# Reading a minibinder's interface with aspartate 1-decarboxylase

Our target is aspartate 1-decarboxylase: MRLKILRAKLHQATVTHAALNYHGSLTIDPELMAAVGLHPYEAVTVGNAATGLRGETYVIPGVPGQGQIELNGAMARLGTVGDRLIIMAFADLEPQELPGFKPRVVILDQHNRILEVIDSPPIERAWVDQTPLVDSLGLPSH

Our starting design is a 66-residue minibinder: MFSYKDFTPEELKEGSEAQEKKIEEAEKKGDKDPQMQLIIYVYKYRKAQGSPDIKDLLAFFKKILQ

This is the structural model for those sequences.
Amino acid sequence: MRLKILRAKLHQATVTHAALNYHGSLTIDPELMAAVGLHPYEAVTVGNAATGLRGETYVIPGVPGQGQIELNGAMARLGTVGDRLIIMAFADLEPQELPGFKPRVVILDQHNRILEVIDSPPIERAWVDQTPLVDSLGLPSH
Amino acid sequence: MFSYKDFTPEELKEGSEAQEKKIEEAEKKGDKDPQMQLIIYVYKYRKAQGSPDIKDLLAFFKKILQ
């Protein structure tokens, strides 16, 4: 039995371009991909925080350092420039792979700079660590 | 496009040098790990552009990818 477990998340990614063409994909700055461990062509689930629309696609790398988050092809119907997205990848894990597993989660500002890297607890301790919510509520800087 | 927490000068130097050495070693031995290849591509691109914050990027990668 395999479980689908959150592996990677880019939170509040701002759409920088949306173009309706026949190459349906999501272009992501490869620096952001590296920060959460996304691979070229990896399947992702994309949610638009403003509309609640969801879609599935694959990721391609853009130009390093430009903060690109681009909705290509049919994905361009998911949102418009300026919309904030939640981009997630999942791993299919056997139960024996769960101990010690933790997702890699990054919070972005409106310019797609890394605002915060969440130090997620491993699965077996995920119910005891409430600190990330308190830190985000009392945030003086990042 | 990169946002990071402030590093002390020592953290910046140590972190960036460690990550740069890791990248150089991976290139030398022909590491085919897809994530390492992505990091090498980013590093070479930013270095070729003369990016003033390349050390900050390297120190950040050292911190989050360990």
């Amino acid at each position: 039995m395999r479980l689908k477990i959150l592996r990677a998340k880019l939170h509040q990614a701002t759409v920088t371009h949306a173009a309706l063409n026949y190459h349906g994909s999501l272009t992501i700055d490869p620096e952001l991909m590296a920060a959460v461990g996304l691979h070229p062509y990896e399947a992702v689930t994309v949610g638009n925080a403003a509309t609640g629309l969801r879609g599935e696609t694959y990721v391609i790398p853009g130009v390093p350092g430009q903060g690109q988050i681009e909705l290509n092809g049919a994905m361009a119907r998911l949102g418009t420039v300026g919309d904030r997205l939640i981009i997630m990848a999942f791993a299919d894990l056997e139960p024996q792979e769960l101990p010690g597993f933790k997702p890699r989660v990054v919070i972005l500002d409106q310019h797609n700079r890394i605002l915060e890297v969440i130090d997620s607890p491993p699965i077996e301790r995920a119910w005891v660590d409430q600190t990330p919510l308190v830190d985000s509520l009392g945030l003086p800087s990042h | 496009m990169f946002s990071y927490k402030d590093f002390t000068p020592e953290e910046l130097k140590e972190g960036s040098e460690a990550q740069e050495k890791k990248i150089e070693e991976a290139e030398k031995k022909g590491d085919k790990d897809p994530q390492m290849q992505l990091i090498i591509y980013v590093y070479k691109y930013r270095k070729a552009q003369g990016s003033p914050d390349i050390k900050d990027l390297l120190a950040f990668f050292k911190k989050i990818l360990q």

The site centers on a helical stretch of the target, from Pro30 to Ala35, which is largely nonpolar apart from Glu31. Around it lie a loop carrying Gly37 to His39, another carrying Val63 and Pro64, and strand residues Ile114 and Val117. The binder meets this surface mainly with its second and third helices.

Every structure and outcome you will meet here is computed, and none is measured. We compare each variant with the current lead, which at first is the starting design.

## 1. Position 42

We begin with serine in place of Val42, on the binder's second helix. The valine rests against the target's Pro30, Glu31 and Pro64.

The substitution is predicted to be strongly deleterious, and the binder no longer has a reliable pose. Prolines offer nonpolar rings to pack against, and a small, polar serine probably covers them poorly.

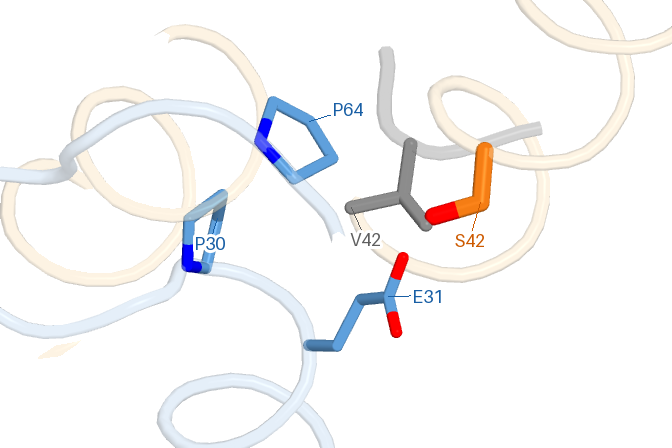
Serine in place of Val42, overlaid on the lead's pose, with the old side chain gray, the new one orange and target Pro30, Glu31 and Pro64 blue. In every panel, a dashed line is a polar contact in that particular model; the description keeps to bonds found in a majority of the models.

## 2. Position 35

Now take tyrosine in place of Gln35, on the same helix. This glutamine touches the target's Gly37 and His39 and hydrogen-bonds to the backbone of target Leu38.

Tyrosine is predicted to destabilize the complex severely, leaving its arrangement uncertain. A large, rigid ring presumably cannot put a polar group where the glutamine's amide meets that backbone.

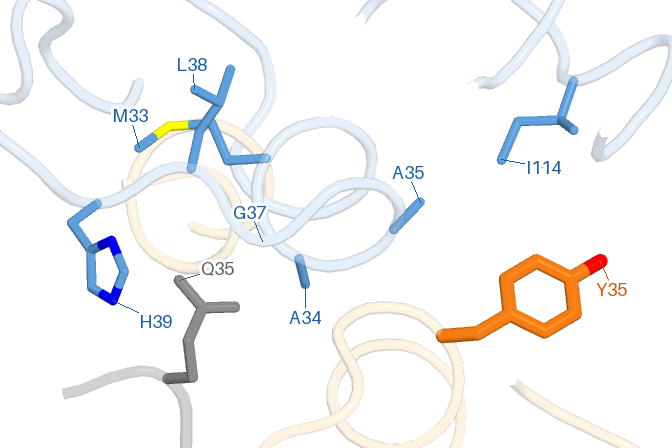
Tyrosine in place of Gln35, overlaid on the lead's pose near target Gly37, Leu38 and His39.

## 3. Positions 35 and 37

Here the binder has asparagine in place of Gln35, its link to the target's loop backbone, and lysine in place of Gln37, which makes no lasting target contact.

The pair is predicted to be highly deleterious, with no dependable binding geometry. Asparagine keeps the amide but is one carbon shorter, so it may fall short of the backbone. We cannot rule out an effect of the lysine.

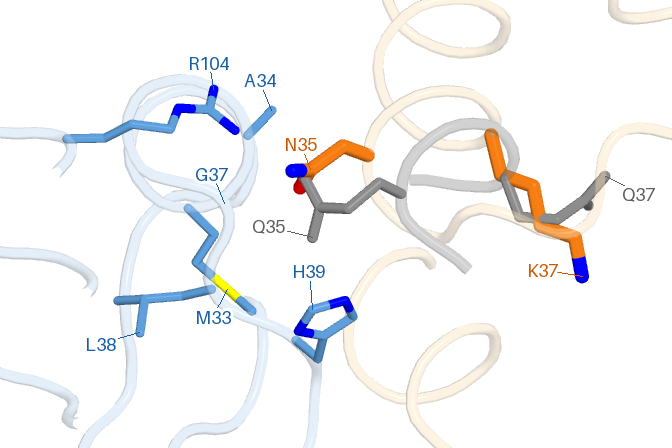
Asparagine in place of Gln35 and lysine in place of Gln37, overlaid on the lead's pose beside target Gly37, Leu38 and His39.

## 4. Positions 1 and 42

This variant has glutamine in place of Met1 and isoleucine in place of Val42. The methionine, in the binder's opening loop, grazes target Gly65 and Arg113; the valine contacts target Pro30, Glu31 and Pro64.

Together they are predicted to stabilize the complex, so this becomes the current lead and both carry forward. Gln1 only brushes Arg113, while Ile42 keeps all of the valine's partners. Its extra carbon may fill the space between the prolines better, though we cannot divide the credit between the substitutions.

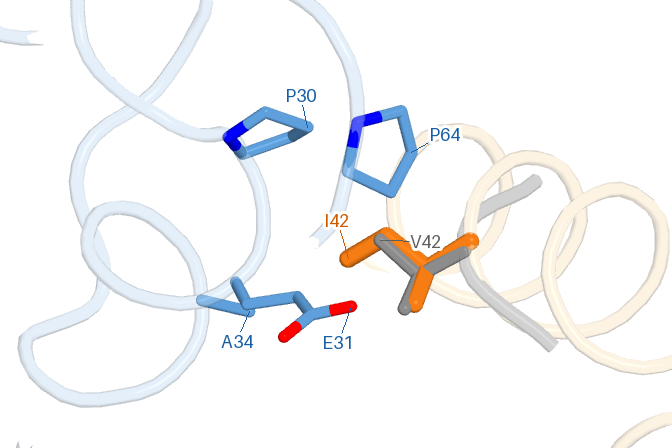
Isoleucine in place of Val42, with target Pro30, Glu31, Ala34 and Pro64.

## 5. Positions 42 and 46

Staying on the second helix, we have leucine in place of Ile42 and glutamine in place of Arg46. The isoleucine lies against the target's two prolines and Glu31, and the arginine forms a salt bridge with that glutamate.

This combination is predicted to destabilize the complex greatly, and no clear pose emerges. Neutral glutamine cannot form the salt bridge, and leucine branches farther from the backbone than isoleucine. Either change could be responsible.

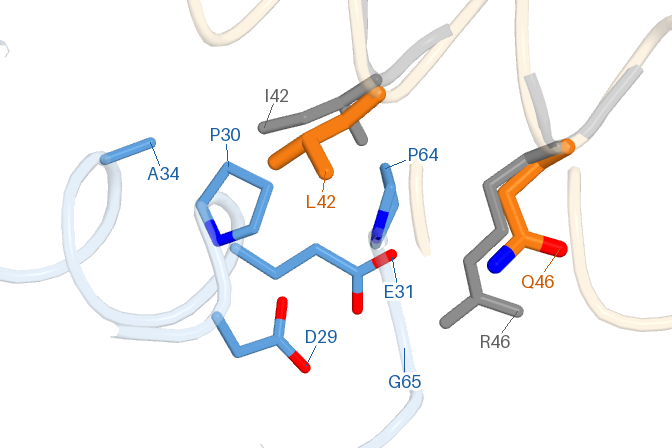
Leucine in place of Ile42 and glutamine in place of Arg46, overlaid on the lead's pose by target Pro30, Glu31 and Pro64.

## 6. Position 57

On the binder's third helix, consider lysine in place of Leu57, which leans against target Glu31.

The lysine is predicted to be very deleterious, and the binder's placement becomes doubtful. You might expect a positive charge to suit a glutamate, but binder Arg46 already pairs with it. Leucine's nonpolar packing is probably more useful here.

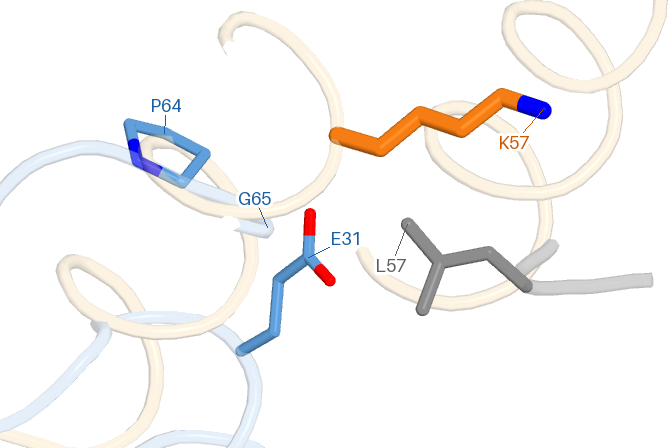
Lysine in place of Leu57, overlaid on the lead's pose near target Glu31.

## 7. Positions 41 and 61

Two aromatic residues change together: methionine in place of Tyr41, and valine in place of Phe61. In the current lead, the tyrosine touches target Pro64 and the phenylalanine touches target Ala34.

The variant is predicted to be strongly deleterious and has no trustworthy pose. Aromatic rings pack well against proline, which may make the tyrosine costly to lose, but valine is also short and a poor helix former. Their effects are not separated here.

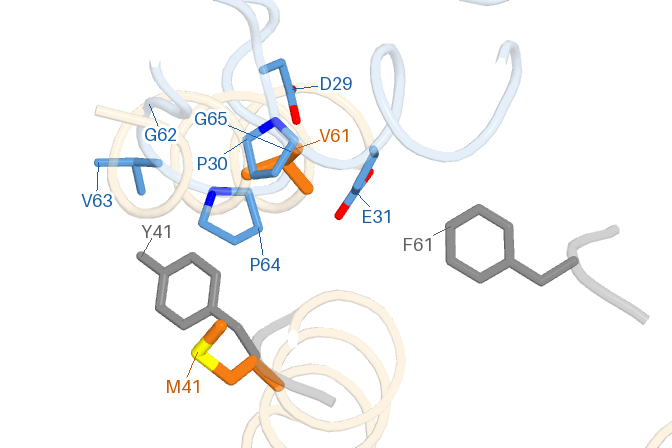
Methionine in place of Tyr41 and valine in place of Phe61, overlaid on the lead's pose with target Pro30, Glu31 and Pro64.

## 8. Position 38

Next comes methionine in place of the binder's Leu38, a second-helix residue nestled against target Pro30, Met33 and Ala34.

Although both side chains are nonpolar, the swap is predicted to destabilize the complex sharply, with no settled pose. This suggests that shape matters: branched leucine may fit the patch better than a slender, flexible methionine.

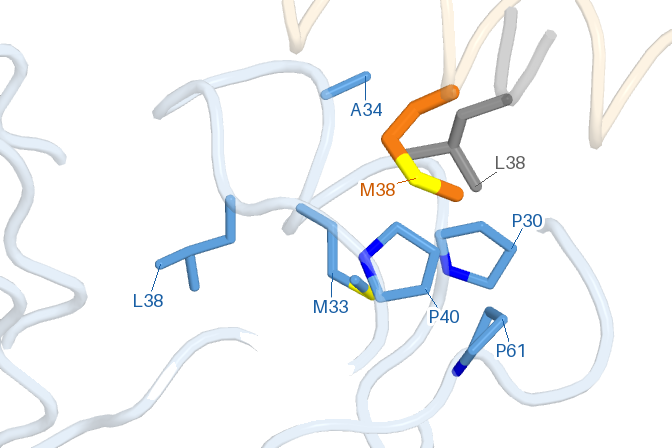
Methionine in place of binder Leu38, with target Pro30, Met33 and Ala34.

## 9. Positions 3 and 38

Now the binder carries alanine in place of Ser3, a loop residue just skimming target Ile114, and lysine in place of Leu38, which covers target Pro30, Met33 and Ala34.

These substitutions are predicted to be severely deleterious, and the docking is unreliable. A charge on that nonpolar patch is the likelier cause, although the alanine is not tested alone.

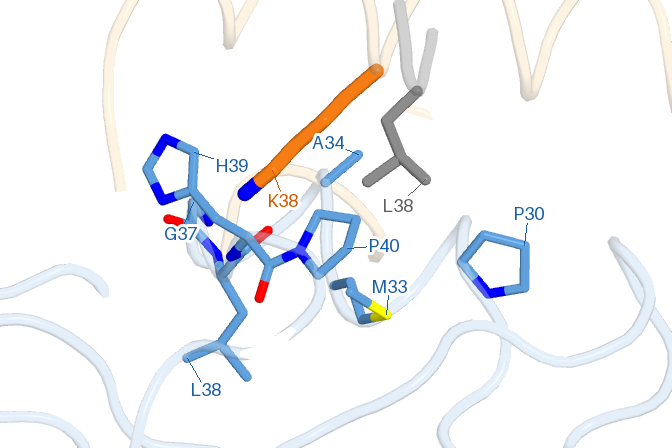
Lysine in place of binder Leu38, overlaid on the lead's pose against target Pro30, Met33 and Ala34.

## 10. Position 60

Back on the third helix, we have leucine in place of Phe60. The ring spans target Ala35, Ile114 and Val117.

Leucine is predicted to destabilize the complex substantially. It still touches Ala35 but loses both strand residues. The likely lesson is reach: the smaller side chain cannot bridge from the target's helix to its strand.

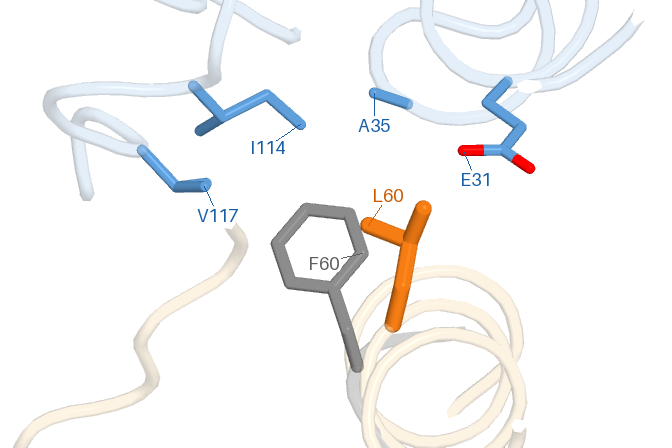
Leucine in place of Phe60, with target Ala35, Ile114 and Val117.

## 11. Position 4

In the binder's opening loop, take phenylalanine in place of Tyr4, which rests on target Val117.

Removing just the hydroxyl is predicted to be highly deleterious, and the pose becomes uncertain. The contacts do not explain this, since either ring should suit a valine.

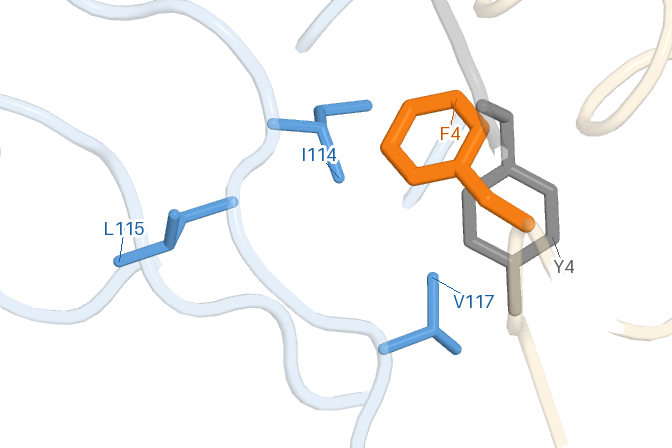
Phenylalanine in place of Tyr4, overlaid on the lead's pose beside target Ile114, Leu115 and Val117.

## 12. Position 38

We return to the patch of target Pro30, Met33 and Ala34, with asparagine in place of the binder's Leu38.

This variant is predicted to destabilize the complex strongly. Asn38 only grazes those residues and target Leu38. Binder Gln35 also loses its contacts with the target's Gly37 to His39 loop and hydrogen-bonds to the backbone of target Ala34 instead, while binder Ile64 gains a contact with that alanine. The leucine's fit thus seems to help position its neighbors too.

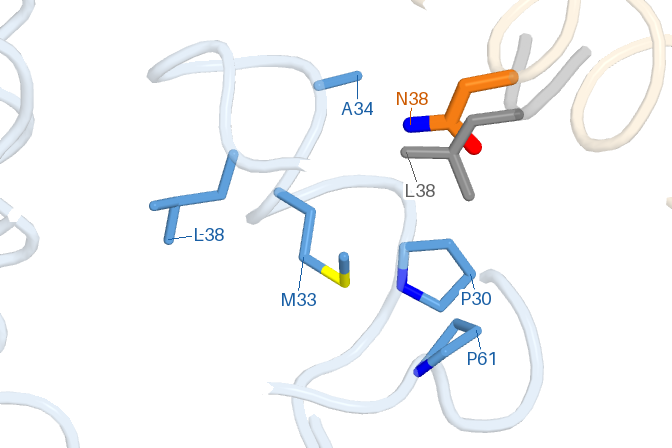
Asparagine in place of binder Leu38, with target Pro30, Met33, Ala34 and Leu38.

## 13. Position 35

Consider glutamate in place of the binder's Gln35, whose amide reaches the backbone of target Leu38.

Despite its nearly identical shape, glutamate is predicted to be very deleterious, giving no credible pose. A charged glutamate cannot donate a hydrogen bond. If the glutamine donates to a backbone carbonyl, that would account for the result.

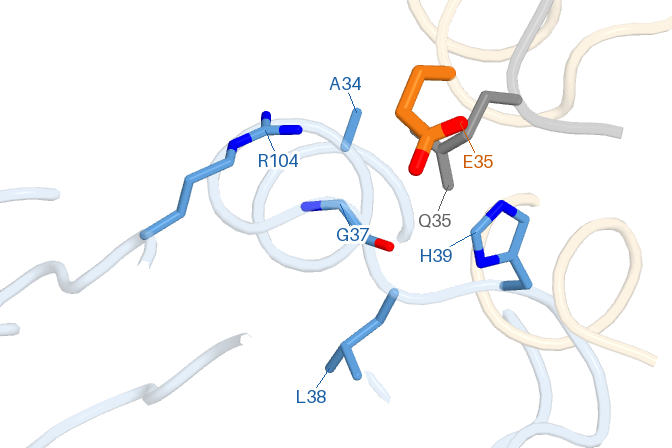
Glutamate in place of Gln35, overlaid on the lead's pose near target Gly37, Leu38, His39 and Arg104.

## 14. Positions 35 and 42

This binder combines histidine in place of Gln35, at the target's Gly37 to His39 loop, with threonine in place of Ile42, between target Pro30 and Pro64.

The two are predicted to destabilize the complex severely, leaving the binder's position unresolved. Histidine can donate a hydrogen bond, but with different geometry, and threonine brings a hydroxyl to the prolines. Both are plausible causes.

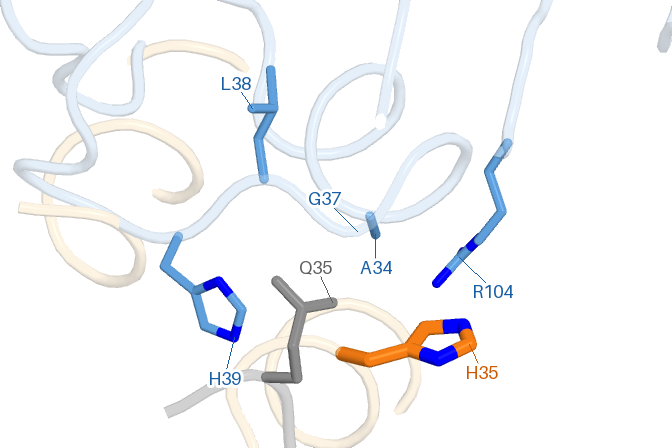
Histidine in place of Gln35, overlaid on the lead's pose by target Gly37, Leu38 and His39.

## 15. Positions 35 and 42

At the same binder positions, we have glutamate in place of Gln35 and valine in place of Ile42. Again the old residues contact the target's loop backbone and its prolines, respectively.

The pairing is predicted to be strongly deleterious, with no convincing pose. Glutamate alone already has that effect, so we learn little about valine versus isoleucine.

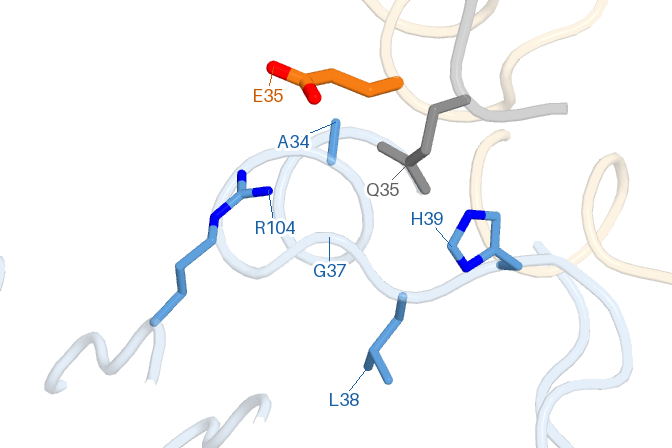
Glutamate in place of Gln35, overlaid on the lead's pose with target Ala34, Gly37, Leu38 and His39.

## 16. Position 61

On the binder's third helix, take methionine in place of Phe61, whose ring touches target Ala34.

The substitution is predicted to be beneficial, and it carries forward into a new current lead. Yet Met61 makes no persistent target contact, and binder Phe60 loses its contact with target Ala35. The contacts do not explain the gain; perhaps methionine lets the binder's helices settle together more comfortably.

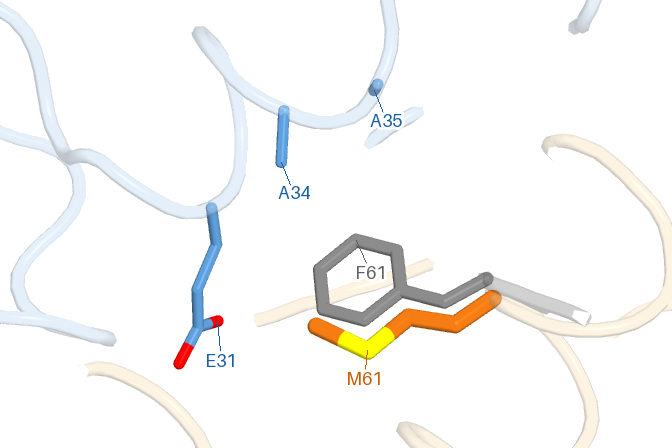
Methionine in place of Phe61, with target Glu31, Ala34 and Ala35.

## 17. Positions 45 and 60

Here the binder has phenylalanine in place of Tyr45 and tyrosine in place of Phe60. Tyr45 lies on target Val63 and Pro64, and Phe60 on target Ile114 and Val117.

This exchange is predicted to destabilize the complex greatly, and the pose is in doubt. The new hydroxyl may sit poorly against the nonpolar strand residues, or the lost one may matter. We cannot tell which.

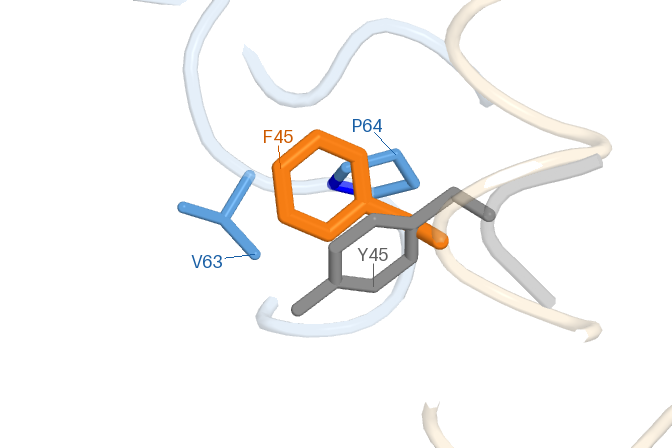
Phenylalanine in place of Tyr45, with target Val63 and Pro64.

## 18. Position 41

Now take alanine in place of Tyr41, the second-helix ring that rests on target Pro64.

Alanine is predicted to be highly deleterious, with no well-defined pose. A methyl group probably leaves the proline uncovered, and because this substitution comes alone, it points directly to the tyrosine's value.

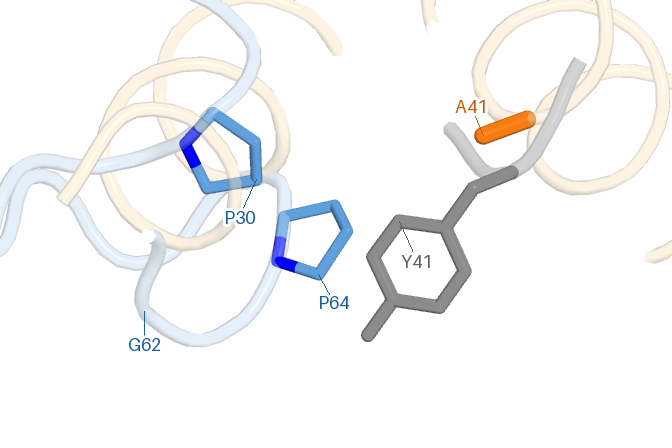
Alanine in place of Tyr41, overlaid on the lead's pose near target Pro30, Gly62 and Pro64.

## What this target wants

The best design overall is variant 16, which differs from the start by Gln1, Ile42 and Met61. Its modelled interface is confident, and it is predicted to bind better than the starting design.

Here is its sequence: QFSYKDFTPEELKEGSEAQEKKIEEAEKKGDKDPQMQLIIYIYKYRKAQGSPDIKDLLAFMKKILQ

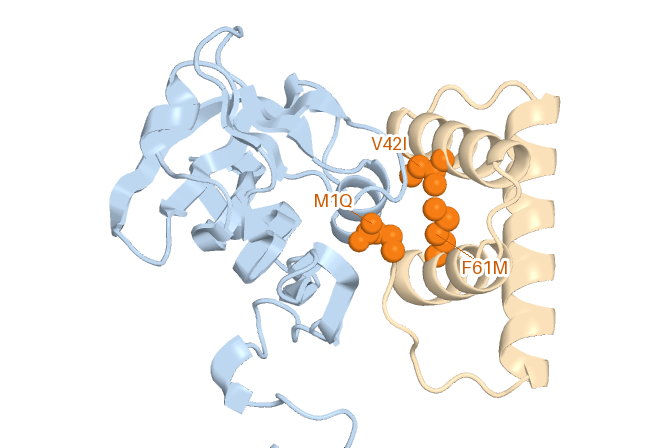
The final complex, with the target pale blue, the binder pale orange and the side chains that differ from the start as orange spheres.

The predictions favor a closely fitted second helix. Binder position 35 wants glutamine, reaching the backbone of target Leu38. Position 38 wants leucine on target Pro30, Met33 and Ala34. Position 42 suits a branched, nonpolar residue between the target's prolines, isoleucine in the best design. Tyrosines at 41 and 45 cover target Pro64, and Arg46 pairs with target Glu31, although positions 45 and 46 are never changed alone.

Elsewhere on the binder, they favor leucine at 57 against target Glu31, phenylalanine at 60 for its reach to target Ile114 and Val117, methionine over phenylalanine at 61, and tyrosine at 4. Binder Phe2 and Ile64 add packing but remain untested.

The predictions argue against polar or charged groups on the nonpolar patches, against shrinking the rings at 41 and 60, and against assuming that a similar side chain will do. Even glutamate for glutamine at 35, or methionine for leucine at 38, is predicted to be strongly deleterious.